Tuning a nanobody against a Terrabacteria effector-binding domain

The surface this nanobody covers is a glutamate-rich stretch of strands and neighboring loops on an effector-binding domain-containing protein from the Terrabacteria group. All structures here are models, and every effect on binding comes from calculation rather than experiment.

Target: MFEIRVRDVPQQRVVTEEGLHDQAGLQAWLPGAMARVAERARAAGGLLGTVDWPFLERSGRADELVFVVIYEGNPNEGPTEIEVCAVVATGGDRTIEALREAYVRVTKGDVVSGRLGEVYEAIEKWITANGLSVASAPRETYWTDFGAAQDDDEVFDVAFPVT

Starting nanobody: QVQLQESGGGLVQAGGSLRLSCTASGRTEGLGRSGWFRQAPGKEREFVATVGRNGRYKDYADSVKGRFTISRDNAKNTVYLQMNSLKPEDTAVYYCAARLWGYGANAETFKYWGQGTQVTVSS

A model of the two together, with the target as the first chain:
């Protein structure tokens, strides 16, 4: 019952931090990693937010920090590489090239009720059913403080790059 | 699509060294963990070494740990395997492999494969 959509994502310069974590390690590490990359991004020339990225369709809202978290594997299966990225106007550690992605926008309720695995599976099945192929590791794009969100608030997008 | 091409194999005396290279071409932006497997005649293909997308996290088979070093240069789309202190037991066809994402060292988690390069270690 998830609505899968496709969008074009422009090239992004990023400040990043990479870690090797299973699910428990990820939960302990992620908030600090987000804070650290955001601090480095502000020092490097300015952290970009939701007002800078129309493709996120968050217009008319207050500007919110944007983070991209790239998963090289599933941390529930064991330790995997995870990269936390803050998007910057200039500089940064590397470039994420422009891409096309299939995505689902999730609510806090989706996450706390344990449906995230179903979202990942739904996107992969949709990609195959529509004659597309996964092009790279999945990512989650965050624009809100998860802890402050209410159950019906949209909190992040789950996406797979496609070709 | 992604194509992988190995080079650097050959004949070497026991105790010697070789350096294998694996160059990726095509749509390489999405490649994640990459590395090397090998297959000796009459045996199953076995894991040798892999390295994560950004070169930070490396994994090695116990039989090669301390002797082989994996690295990658993303500007050249190339993964390297430095093989030192070679033994006759290292004789095999060495295959480069890569995946977009996934977990573990099993060959079945790797999507793209090179055609292999022969390494022969003489006693």
């Amino acid at each position: 019952m998830f609505e899968i959509r496709v969008r074009d994502v422009p090239q992004q310069r990023v400040v990043t931090e990479e870690g090797l974590h299973d699910q428990a390690g990820l939960q302990a590490w992620l908030p600090g990693a987000m804070a650290r990359v955001a601090e480095r991004a502000r020092a490097a020339g300015g952290l970009l937010g939701t007002v800078d990225w129309p493709f996120l369709e968050r217009s008319g809202r207050a500007d919110e920090l944007v983070f991209v978290v790239i998963y090289e594997g599933n941390p529930n299966e064991g330790p995997t590489e995870i990269e936390v990225c803050a998007v910057v106007a200039t500089g940064g550690d590397r470039t994420i090239e422009a891409l096309r992605e299939a995505y689902v926008r999730v609510t806090k309720g989706d996450v706390v009720s344990g449906r995230l695995g179903e979202v990942y599976e739904a996107i992969e099945k949709w990609i195959t059913a529509n004659g597309l192929s996964v092009a790279s590791a999945p990512r989650e794009t965050y624009w809100t403080d998860f802890g402050a969100a209410q159950d019906d608030d949209e909190v992040f997008d789950v996406a797979f790059p496609v070709t | 699509q992604v194509q992988l091409q190995e080079s650097g194999g050959g004949l070497v005396q026991a105790g010697g060294s070789l350096r294998l290279s694996c160059t990726a071409s095509g749509r390489t932006e999405g490649l994640g963990r990459s590395g090397w497997f090998r297959q000796a005649p009459g045996k199953e293909r076995e894991f040798v070494a892999t390295v994560g997308r950004n070169g930070r996290y490396k994994d090695y088979a116990d039989s090669v740990k301390g002797r082989f070093t994996i690295s990658r240069d993303n500007a050249k789309n190339t993964v390297y395997l430095q093989m030192n202190s070679l033994k006759p037991e290292d004789t095999a066809v060495y295959y480069c492999a890569a995946r977009l994402w996934g977990y573990g060292a099993n060959a079945e988690t790797f999507k793209y494969w090179g055609q292999g390069t022969q390494v022969t270690v003489s006693s």

Numbering runs sequentially along each chain, not by an antibody scheme. Replacements are always in the nanobody.

Round 1. R56Y/Y103H is predicted to strengthen binding over the starting design. In CDR2, R56 only grazes target E18, whereas the tyrosine rests against it. In CDR3, histidine keeps the old tyrosine's contact with target E77 and G78 and trades packing on P79 for a hydrogen bond to its backbone. Binder R27 also gains a hydrogen bond to target T163. Either replacement could be responsible, and the pair becomes the running best.

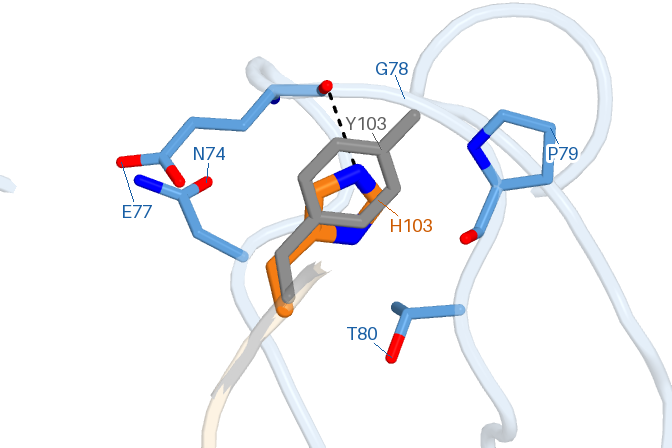
Y103H beside target E77, G78 and P79, with the old side chain gray, the new one orange and the target blue. In every panel, a dashed line is a polar contact in that particular model; the discussion ignores those that don't recur across predictions.

Round 2. With R27Y/H103I, predicted affinity is higher than for the running best. In CDR1, tyrosine gives up arginine's hydrogen bond to target T163 but packs on both T163 and A135. Isoleucine leaves target E77, G78 and P79 for G73 and T80, and binder W101 now reaches G73 too. Nonpolar packing may be worth more here than the hydrogen bonds it displaces. Both replacements carry forward as the new running best.

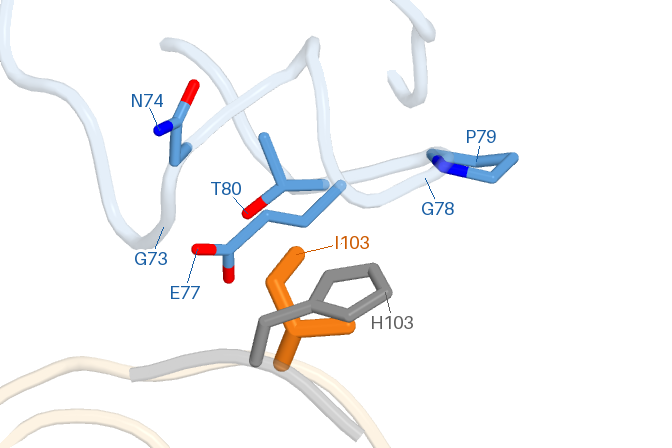
H103I with target G73, N74 and E77 through T80.

Round 3. E29N/N54R is expected to hurt badly. In CDR1, position 29 goes from resting on target E97 to hardly meeting it. In CDR2, N54 hydrogen-bonds to target E18, E83 and R94, while arginine forms salt bridges with E18, E72 and E83 but brings its positive charge close to R94. Despite new hydrogen bonds nearby, binder R33 loses its salt bridge to target E81, and binder G30 and R53 lose their hydrogen bonds to S136. A small neutral amide probably suits this mixed-charge spot better, though E29N may share the blame.

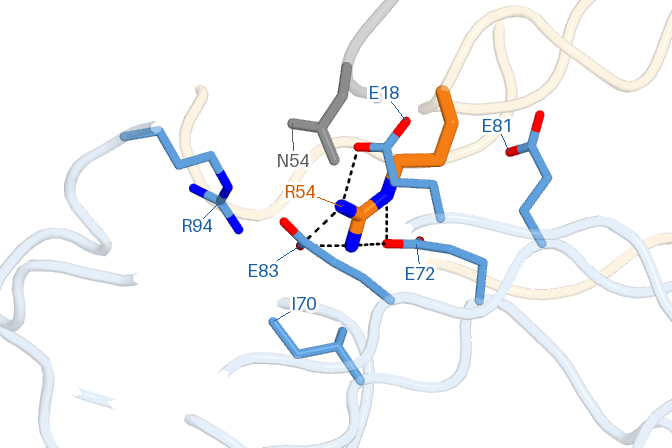
N54R among target E18, E72, E81, E83 and R94.

Round 4. Y56R/L100R is predicted to weaken binding sharply. Restoring arginine at 56 leaves only a glancing contact with target E18. In CDR3, R100 packs on target A135 as leucine does and adds a hydrogen bond to its backbone, but binder G30 loses its bond to S136. Lost ring packing or a charge beside a nonpolar residue could explain the drop.

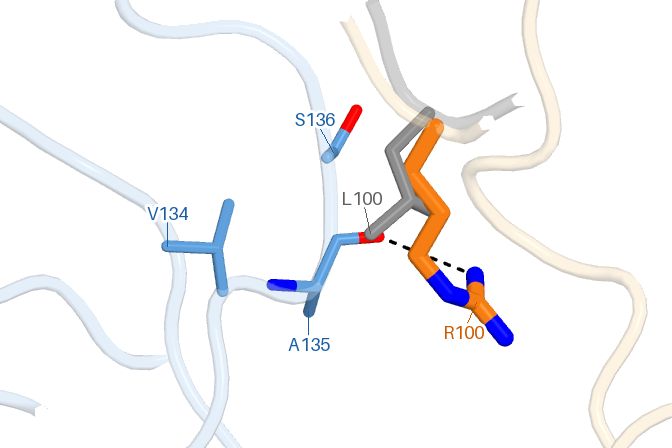
L100R next to target V134, A135 and S136.

Round 5. L100I/I103L leaves predicted affinity about the same. I100 touches target S136 as well as A135, and L103 adds E77 and G78 to the contacts with G73 and T80. Meanwhile, binder G30 and R53 lose their hydrogen bonds to S136. The gains and losses may cancel, and both positions appear to tolerate a similar aliphatic side chain. The running best stays.

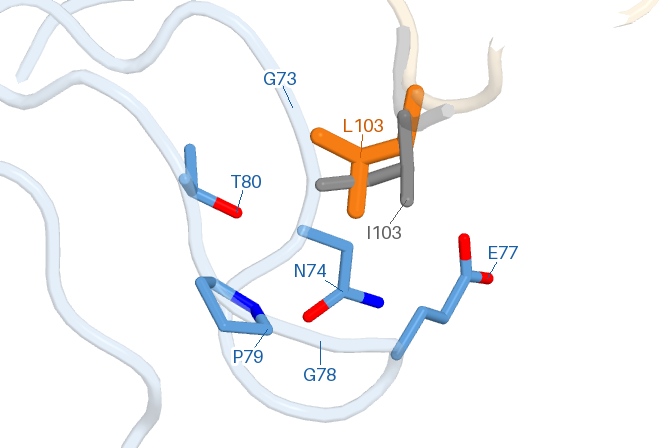
I103L against target G73, E77, G78 and T80.

Round 6. Predicted affinity is far lower with G30R/L100F. The variant cannot be placed reliably on the target, so only the old contacts offer clues. G30 in CDR1 hydrogen-bonds through its backbone to target S136, and L100 lies against adjacent A135. Both replacements add bulk along this one loop and may crowd it.

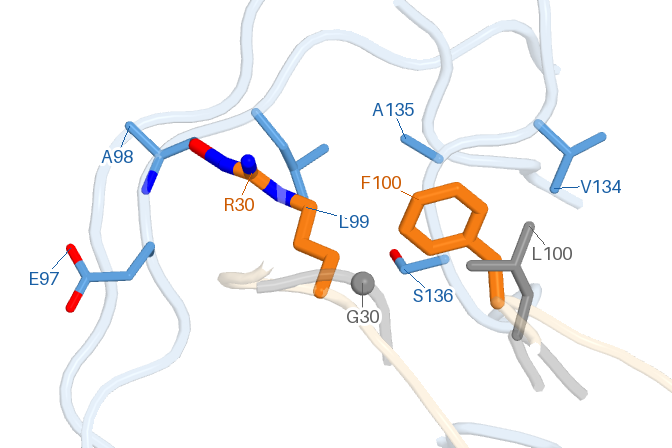
G30R/L100F near target E97, V134, A135 and S136.

Round 7. Y27F/R53Q is expected to hurt severely, and its binding position is uncertain. Phenylalanine keeps the ring that lies on target A135 and T163, dropping only the hydroxyl. Glutamine removes the charge of R53 in CDR2, which salt-bridges to target E72 and hydrogen-bonds to S136. The lost charge is the likelier cause, but it is not tested alone.

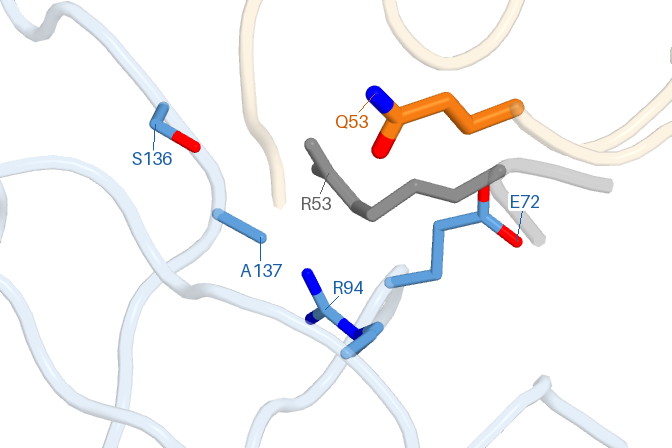
R53Q with target E72, R94, S136 and A137.

Round 8. Y27S/I103G is predicted to weaken binding greatly. No dependable complex emerges. Serine is much smaller than the ring covering target A135 and T163, and glycine has no side chain to put against G73 and T80. The pair plausibly strips packing from CDR1 and CDR3 at once.

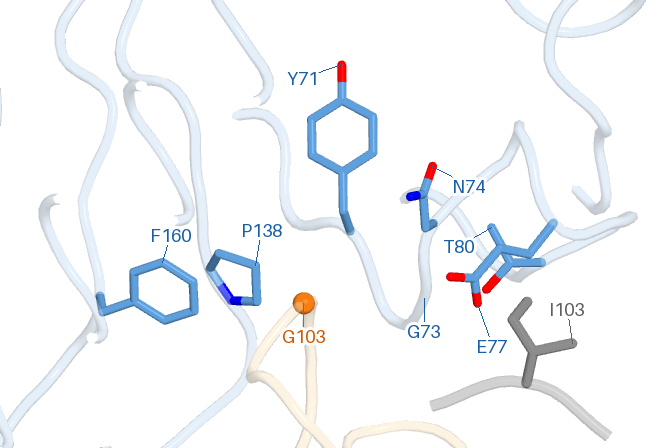
I103G laid onto the earlier design's pose, near target G73, N74, E77 and T80.

Round 9. For R53P/Y57L, predicted affinity is much lower, with no settled binding mode. Proline cannot keep the salt bridge to target E72 and may distort CDR2. In the same loop, Y57 spreads over target E18, G19, L20 and E81 and hydrogen-bonds to the backbone of E18 and L20. Leucine offers neither the flat ring nor the hydroxyl.

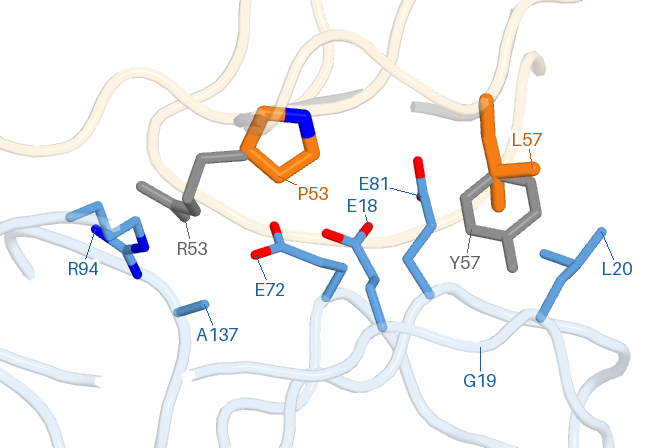
R53P/Y57L superimposed on the earlier design's pose, with target E18, G19, L20, E72 and E81.

Round 10. G52A/N54Q is expected to hurt a great deal. In CDR2, alanine packs on target E81, which glycine only brushes. Glutamine still touches target E18 and R94 but loses asparagine's hydrogen bonds to them and to E83, and binder Y56 comes off E18. As in round 3, a longer side chain at 54 seems to upset a precise fit, although the added methyl at 52 could also shift the loop.

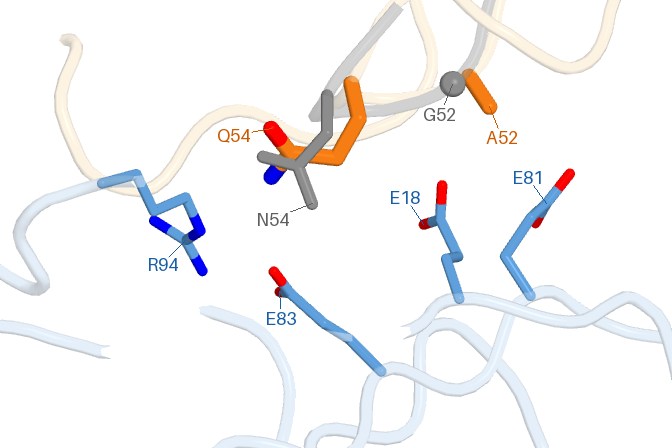
G52A/N54Q beside target E18, E81, E83 and R94.

Round 11. G102E/I103N is predicted to weaken binding substantially, and the modelled placement is doubtful. G102 in CDR3 makes a backbone-to-backbone hydrogen bond with target E72, so glutamate would bring bulk and like charge to a close approach. Asparagine also puts a polar group where isoleucine packs on target G73 and T80.

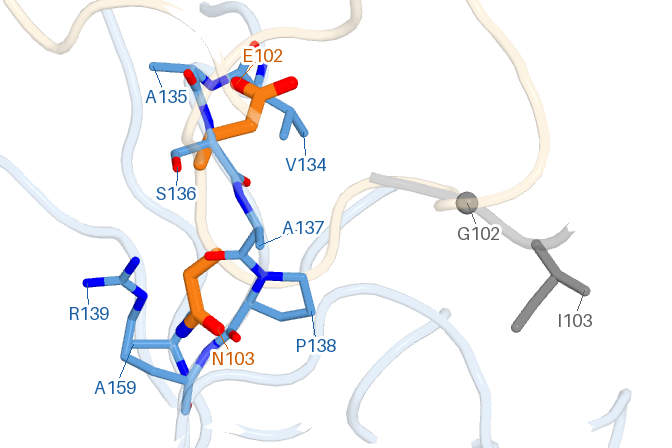
G102E/I103N laid onto the earlier design's pose, with target V134 through R139 and A159.

Round 12. Y57K/L100F gives a far lower predicted affinity and no trustworthy pose. Lysine might seem suited to target E18 and E81, but it gives up the ring lying across them and G19 and L20. Phenylalanine again enlarges the side chain facing target A135. Since L100F also features in the round 6 drop, the loss cannot be pinned on lysine.

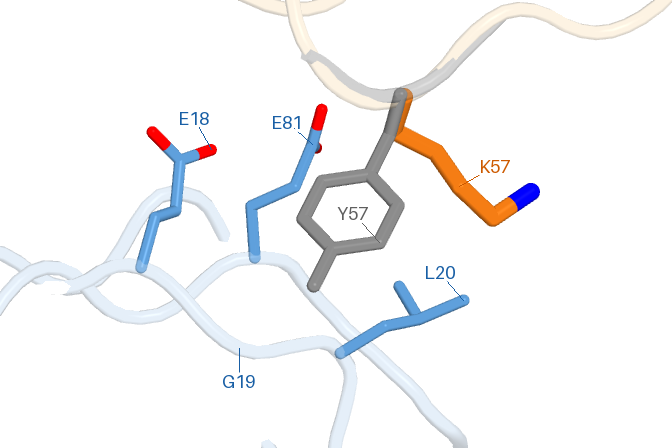
Y57K placed on the earlier design's pose, by target E18, G19, L20 and E81.

Round 13. R33H/G102L is expected to hurt heavily, leaving the arrangement of the complex unclear. Histidine is shorter and mostly neutral, so it is unlikely to keep the CDR1 salt bridge to target E81. Leucine adds bulk where the binder backbone meets target E72. Together with round 11, this hints that position 102 has little room.

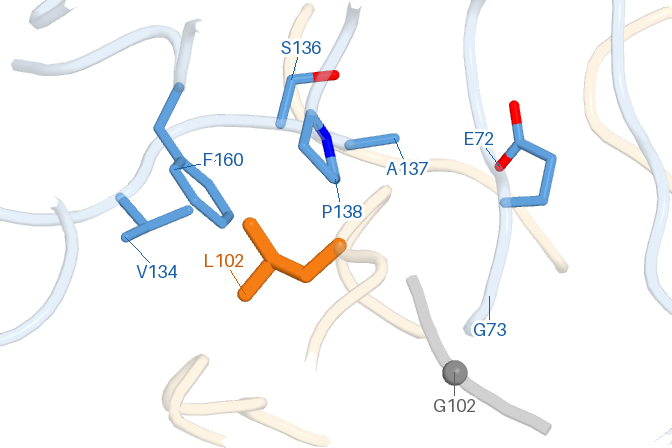
G102L overlaid on the earlier design's pose, among target E72, G73, S136, P138 and F160.

Round 14. Y57D/I103Y is predicted to weaken binding drastically, again without a reliable pose. Aspartate removes the ring and sets a negative charge near target E18 and E81. Tyrosine displaces the isoleucine on target G73 and T80, but the starting design accommodates tyrosine there, which makes Y57D the stronger suspect.

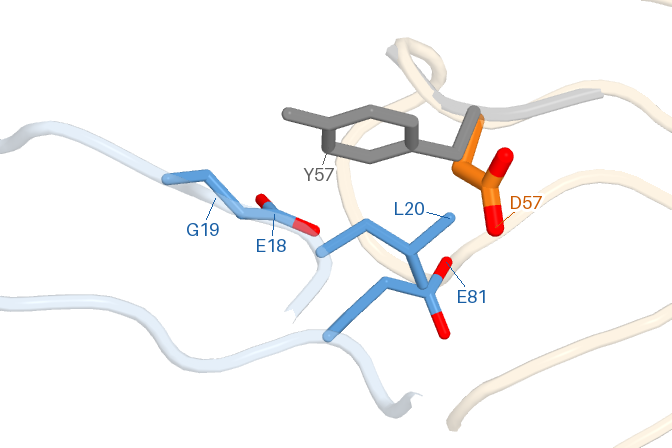
Y57D laid onto the earlier design's pose, facing target E18, G19, L20 and E81.

Round 15. With Y27L/Y57T, predicted affinity is much lower and the docking uncertain. Leucine takes away the ring on target A135 and T163. Threonine keeps a hydroxyl at 57, but is probably too short to reach the backbone of target E18 and L20 as tyrosine does.

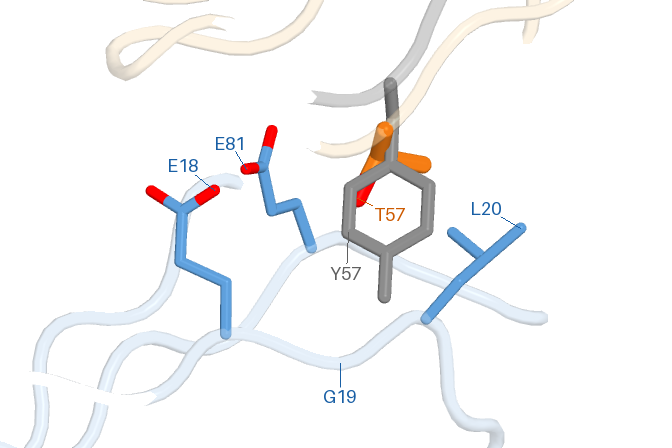
Y57T alongside target E18, G19, L20 and E81.

The best design overall comes from round 2 and differs from the start by R27Y/R56Y/Y103I. Its predicted affinity is higher than the starting design's, and its interface is modelled with confidence.

Final nanobody: QVQLQESGGGLVQAGGSLRLSCTASGYTEGLGRSGWFRQAPGKEREFVATVGRNGYYKDYADSVKGRFTISRDNAKNTVYLQMNSLKPEDTAVYYCAARLWGIGANAETFKYWGQGTQVTVSS

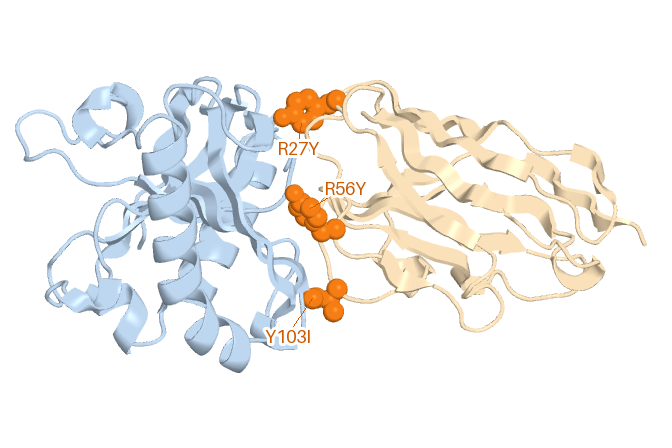
The final complex, with the target pale blue, the binder pale orange and side chains that differ from the start as orange spheres.

On the target's acidic face, the predictions favor binder R33 paired with target E81, R53 paired with E72, and a short neutral N54 bonding to E18, E83 and R94. They favor tyrosine at binder positions 27, 56 and 57, covering target A135 and T163, E18, and the E18 to L20 strand respectively. In CDR3, they favor leucine or isoleucine at 100 and 103, with glycine at 102 against the E72 backbone. Binder W101 packs on target E72, G73, A137, P138 and F160, but is never varied.

The predictions argue against enlarging binder glycines 30, 52 and 102, lengthening N54, removing Y57's ring, or putting an aromatic or charged residue at 100. Extra positive charge is no guarantee of higher predicted affinity, even on this acidic surface. Because every round changes two residues, each single-position preference remains an inference.